Q: The target is the co-chaperonin GroES from Synechococcales: MAAVSLSVSTVKPLGDRVFVKVSESEEKTAGGILLPDTAKEKPQVGEVVQVGPGKRNDDGSRQAPEVGVGDKVLYSKYAGTDIKLSTDEYVLLSEKDILAVVN

The starting minibinder is: GISEKILDRIAEALEDALEDLDEDELFGDEEDPPEDYDFDPNIALVADDEDDDDRVRVYVAYYNENQKRVLERAIREVLRRFGLEVEIKAKKRN

Where do they meet?

A: The binder's first strand pairs with the target's backbone along T10, K12 and L14. Its first helix covers that stretch and reaches target R56 and R62, a loop meets target R17, and its other strands lie against target T81, I83 and L85. Every structure and outcome here is computed, not measured.

Q: The starting design is our first reference. Binder L7 touches target T10, and I43 touches target L14. Is the predicted effect of L7Q/I43V on affinity positive, negative, or null?

A: Negative. V43 keeps its contacts, but Q7 moves to target K12, and binder E4 and A11 lose their packing. A less snug helix may be the cause.

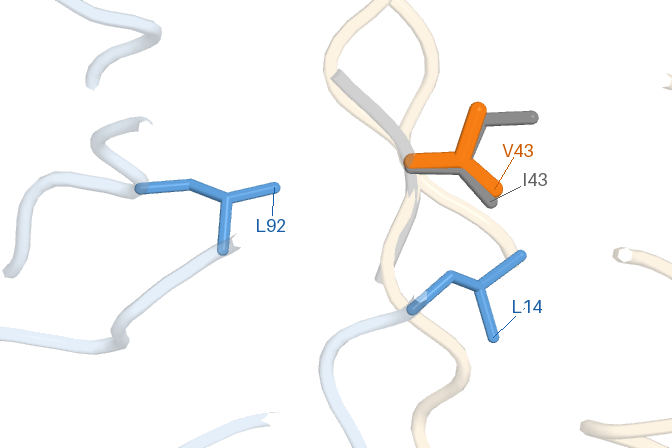
I43V beside target L14 and L92, with the old side chain gray, the new one orange and target residues blue. Dashes in these pictures mark polar contacts in a single prediction; the text follows the consensus of the predictions, so the two can differ.

Q: Binder D40 bonds to target R17 and K55, I43 meets target L14, and R93 grazes target T81. Does D40V/I43A/R93M retain, exceed, or fall short of the reference's predicted binding?

A: It retains it, so the reference stays. V40 trades the target K55 salt bridge for packing on target L14, A43 keeps its contacts, and M93 remains peripheral. The preserved backbone bonds may explain the tolerance.

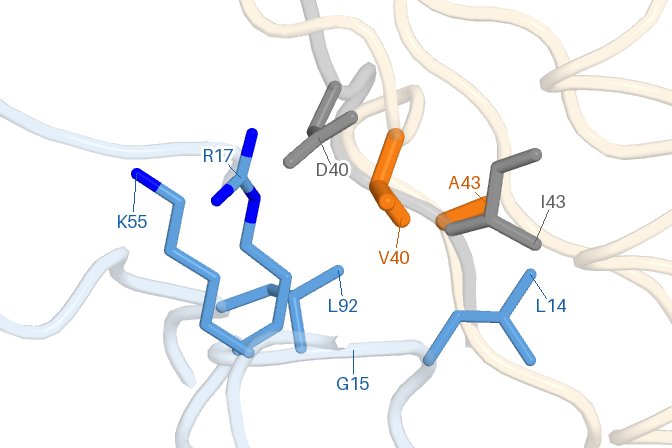
I43A and D40V with target L14, G15, R17, K55 and L92.

Q: Binder L14 rests on the target's own L14. Is the interaction likely to be reinforced by L14E/D40Y/R93V, which also revisits those loop positions?

A: No, it is predicted to be badly undermined, and no reliable pose emerges. Charge in a hydrophobic contact is a plausible cause, though the replacements cannot be separated.

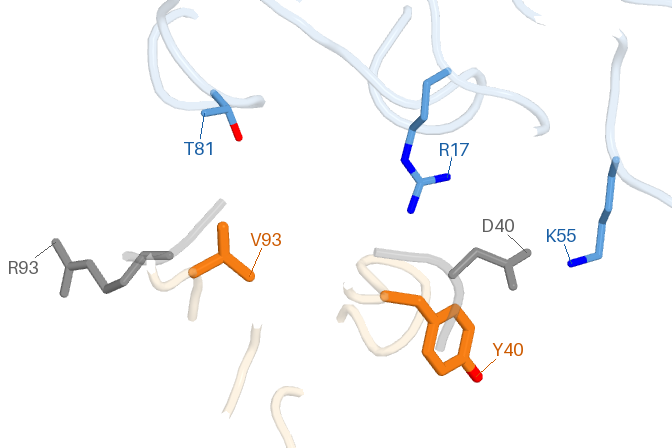
D40Y and R93V, overlaid on the reference pose, with target R17, K55 and T81.

Q: Binder D49 and E50 only brush target residues L6 to V8. D49N/E50G: keep or toss, binding-wise?

A: Either. Predicted binding is about the same, and the reference stands. N49 forms hydrogen bonds with target V8 and T10, without evident benefit.

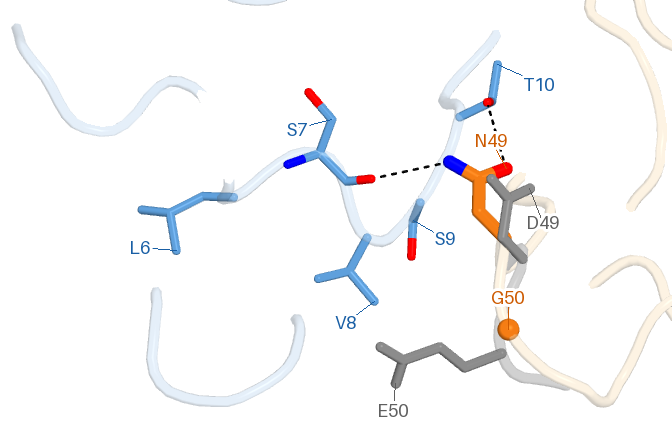
D49N and E50G with target L6, S7, V8, S9 and T10.

Q: Binder D32 has no lasting contact, while A44 touches target L92. Is the effect of D32N/A44V on affinity positive, negative, or null?

A: Positive, as predicted, and this variant becomes the reference. V44 reaches target P13 and F19 as well as L92, and binder E12 gains salt bridges to target R56 and R62. With N32 still uninvolved, valine filling a hydrophobic hollow is the likelier explanation, though it is not tested alone.

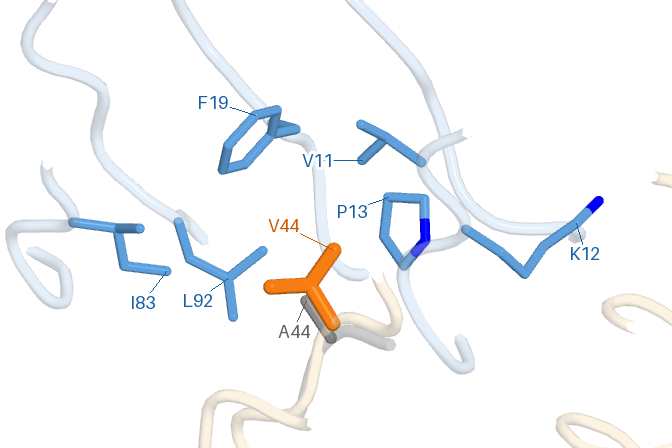
A44V with target V11, K12, P13, F19, I83 and L92.

Q: Binder E15 contacts target L14, G15, R56 and R62; D49 now rests on target V8, and E50 skims target S7. Does E15V/D49M/E50W retain, exceed, or fall short of the new reference's binding?

A: It falls far short in the prediction, with no dependable placement. Valine cannot supply glutamate's salt bridge or side-chain hydrogen bond, though the bulky loop replacements may also matter.

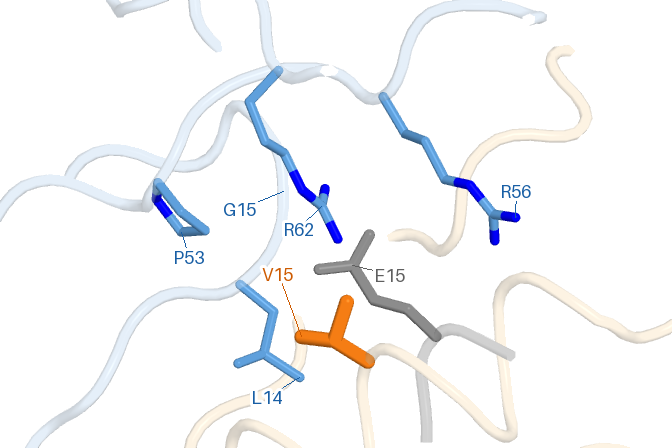
E15V with target L14, G15, P53, R56 and R62.

Q: Binder D40 bridges to target K55, while I43 and A47 pair with the backbone of target L14 and T10. Is D40E/I43N/A47L likely to reinforce the interaction?

A: No, it is expected to undermine it. The pose shifts: E40 and N43 engage target R17, L47 meets target V11 and L85, and binder V44 takes over the bond to target L14. The strand pairing appears to have slipped.

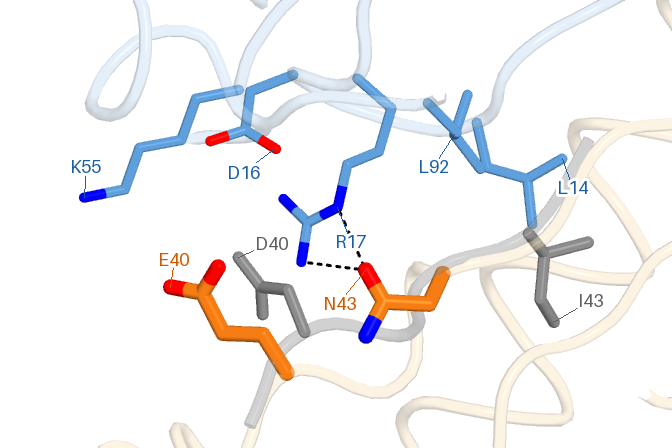
D40E and I43N with target L14, D16, R17, K55 and L92.

Q: Binder E4 lies against target T10, A61 against target T81, and E50 just reaches target S7. E4D/E50K/A61M: keep or toss?

A: Toss; predicted binding worsens. The new residues make only glancing contact, binder E12 loses its salt bridges, and V44 leaves target F19. Aspartate may be too short, or methionine too bulky.

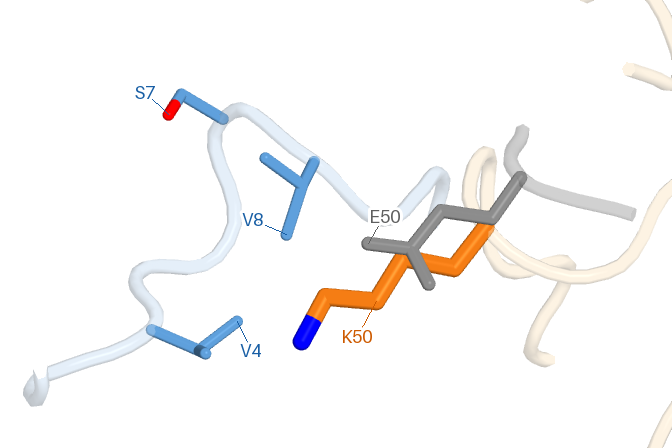
E50K with target V4, S7 and V8.

Q: Binder E19 forms a salt bridge with target R56, and D49 touches target V8. Is the computed effect of E19L/D49P positive, negative, or null?

A: Negative. L19 gives up the bridge, P49 moves onto target T10, and binder D48 loses its hydrogen bond to target S9. Lost charge pairing and a stiffened loop could each contribute.

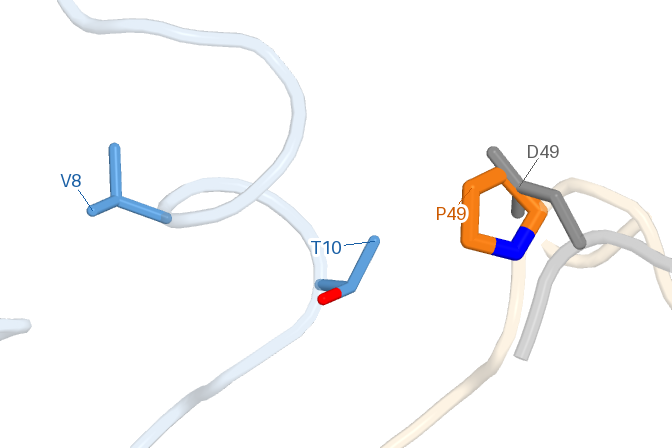
D49P with target V8 and T10.

Q: Binder E19 pairs with target R56, I43 with target L14, and Y59 covers target I83 and L85. Does E19P/I43Y/Y59K match, exceed, or fall short of the reference?

A: Its predicted binding falls far short, and the pose is unresolved. Proline may disrupt the helix, and lysine seems ill suited to a hydrophobic patch.

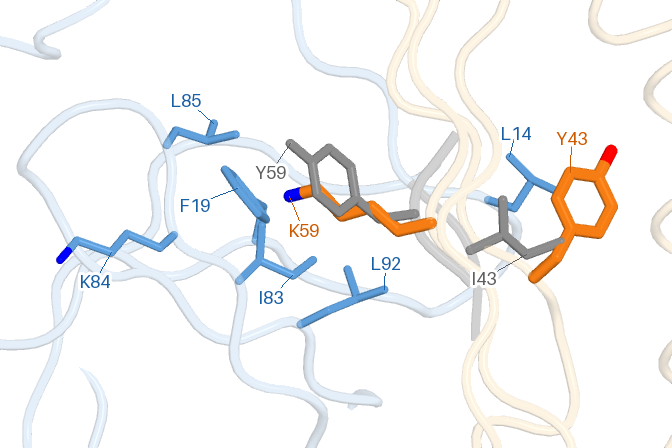
Y59K and I43Y, overlaid on the reference pose, with target L14, F19, I83, K84, L85 and L92.

Q: Binder L14 meets target L14, and A47 pairs with target T10. Is L14I/A47I likely to reinforce the interaction?

A: No, it is predicted to leave it much as it is, and the reference is unchanged. Both isoleucines preserve those contacts, presumably because one stays hydrophobic and the other bonds through its backbone.

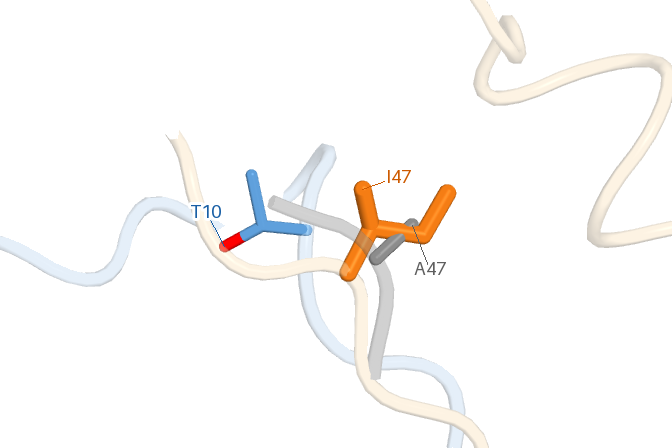
A47I with target T10.

Q: Binder L45 pairs with target K12 and leans on target L14; D40 bonds to target R17 and K55, and A47 to target T10. D40Q/L45Y/A47M: keep or toss?

A: Toss; modelled binding worsens greatly. Q40 keeps the backbone bond to target R17, but Y45 and M47 lose their strand pairing, and the helix loses packing on target L14. Tyrosine may be too large to fit there.

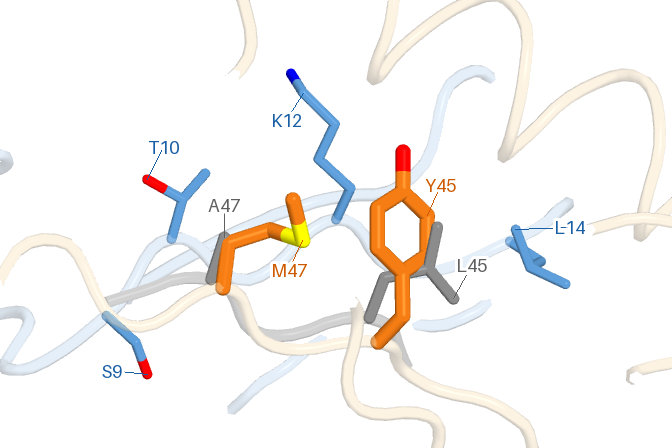
L45Y and A47M with target S9, T10, K12 and L14.

Q: Beside binder L45, which sits on target K12 and L14, V46 lightly touches target S9 to V11. Is the predicted effect of L45R/V46N positive, negative, or null?

A: Strongly negative, with no trustworthy pose to inspect. Charged and polar side chains probably spoil the hydrophobic packing around the paired strands.

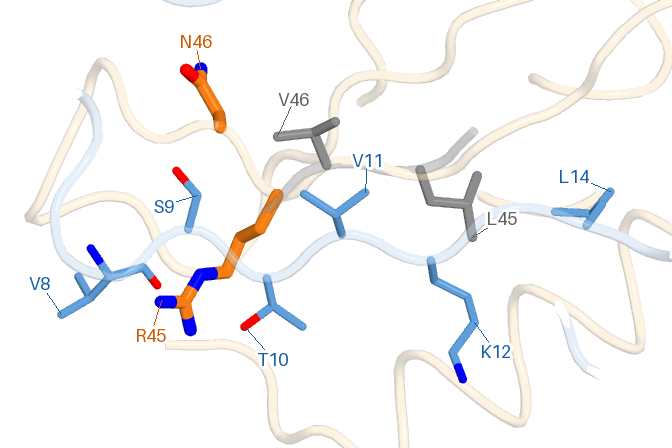
L45R and V46N, overlaid on the reference pose, with target V8 through K12 and L14.

Q: Binder E15 and E19 bridge to target R62 and R56, and L45 contacts target K12 and L14. Does E15Q/E19R/L45F retain, exceed, or fall short of the reference's binding?

A: It is predicted to fall far short, and its placement is uncertain. R19 would face another arginine, Q15 lacks the complementary charge, and F45 may crowd the strand; any could be responsible.

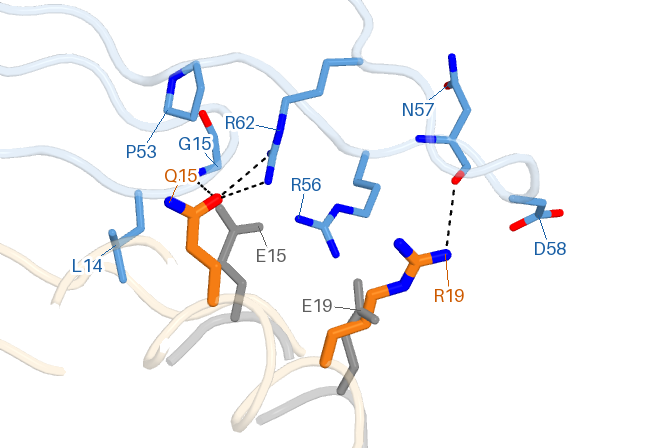
E15Q and E19R with target L14, G15, P53, R56, N57, D58 and R62.

Q: Binder E12 pairs with target R56 and R62, and D38 with target R17. Is E12D/D38S likely to reinforce the interaction?

A: No, it is expected to weaken it. The shorter D12 reaches only target R62, S38 makes no lasting contact, and binder D40 loses target K55. Diminished charge pairing is the likely cost.

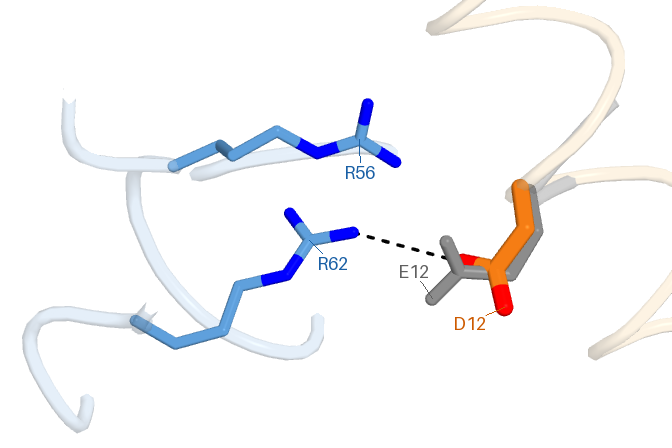
E12D with target R56 and R62.

Q: Binder D38 and N42 both engage target R17, while K91 touches target T81 and bonds to the backbone of target D82. D38E/N42D/K91L: keep or toss?

A: Keep; predicted binding improves, making this the reference. E38 disengages and L91 retains only target T81. However, D42 forms a salt bridge with target R17, hydrogen-bonds to T81 and packs against L92, while binder D40 switches its bridge to target R17. Gathering acids around that arginine plausibly outweighs the losses.

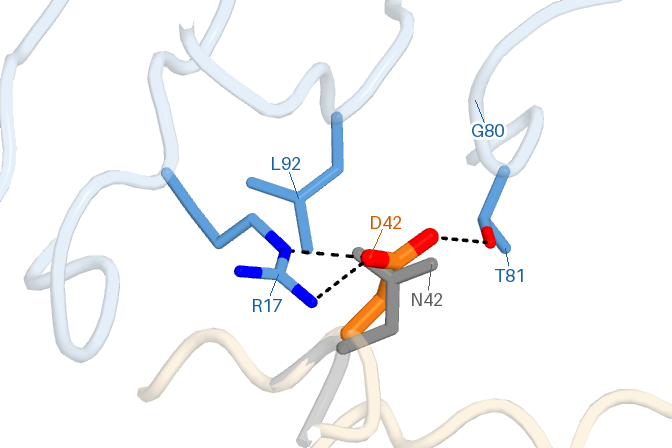
N42D with target R17, G80, T81 and L92.

Q: Binder E4 touches target T10, and D42 holds target R17, T81 and L92. Is the predicted effect of E4D/D42N positive, negative, or null?

A: Strongly negative. D4 bridges to target K12, and N42 hydrogen-bonds to target R17 and T81 but loses the salt bridge. Binder V44 also leaves target F19. The charge at 42 probably matters, although E4D appears in an earlier unfavorable variant too and may share the blame.

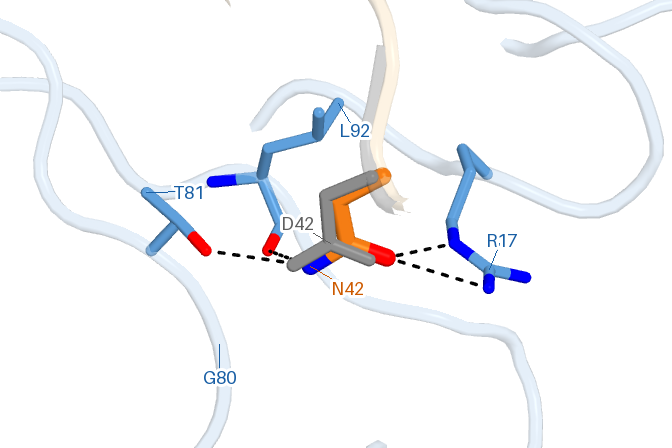
D42N with target R17, G80, T81 and L92.

Q: Binder D49 now makes a backbone hydrogen bond with target V8, and Y59 covers target I83 and L85. Does D49P/Y59F retain, exceed, or fall short of the reference's predicted binding?

A: It falls short. F59 keeps its packing, while P49 touches target V8 and S9 without the backbone bond. Proline's lack of an amide hydrogen is a likely reason.

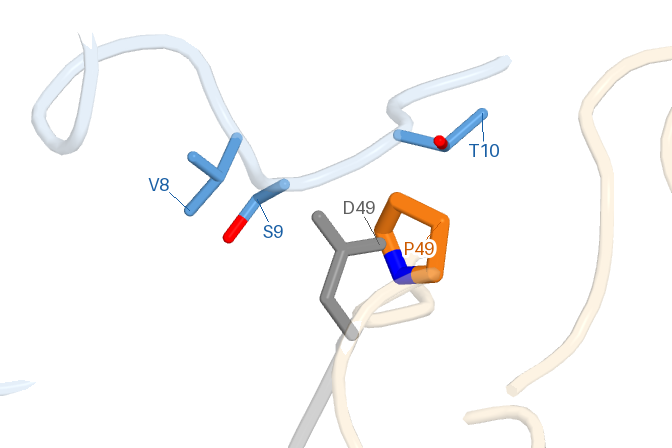
D49P with target V8, S9 and T10.

Q: Which design comes out best overall?

A: The one carrying D32N/D38E/N42D/A44V/K91L. Its interface is confidently modelled, and its predicted binding is far better than the starting design's. Its sequence is: GISEKILDRIAEALEDALEDLDEDELFGDEENPPEDYEFDPDIVLVADDEDDDDRVRVYVAYYNENQKRVLERAIREVLRRFGLEVEIKALKRN

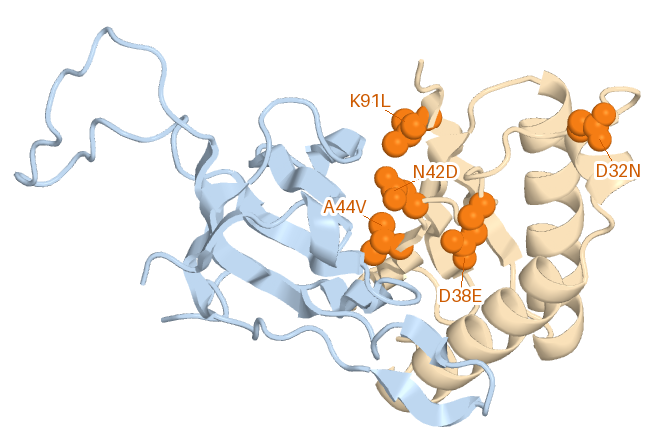
The final complex, with the target pale blue, the binder pale orange and side chains that differ from the start as orange spheres.

Q: What does this target want from a binder?

A: The predictions favor a strand paired with target V8 to L14 through the backbone of binder positions 43, 45, 47 and 49. They favor valine at 44 against target P13, F19 and L92, leucine at 45 and an aliphatic residue at 14 against target L14, and an aromatic ring at 59 over target I83 and L85. Around that core they favor acids: aspartate at binder 42 for target R17, and helix glutamates, notably 15 and 19, for target R56 and R62.

Binder positions 40, 43 and 47 tolerate some nonpolar replacements. Since every variant combines changes, the warnings are inferences: avoid aromatic or charged residues at binder 45, charge at 14 or 59, proline at 49 or in the helix, and removing the acids at 15, 19 and 42 that face the target's arginines.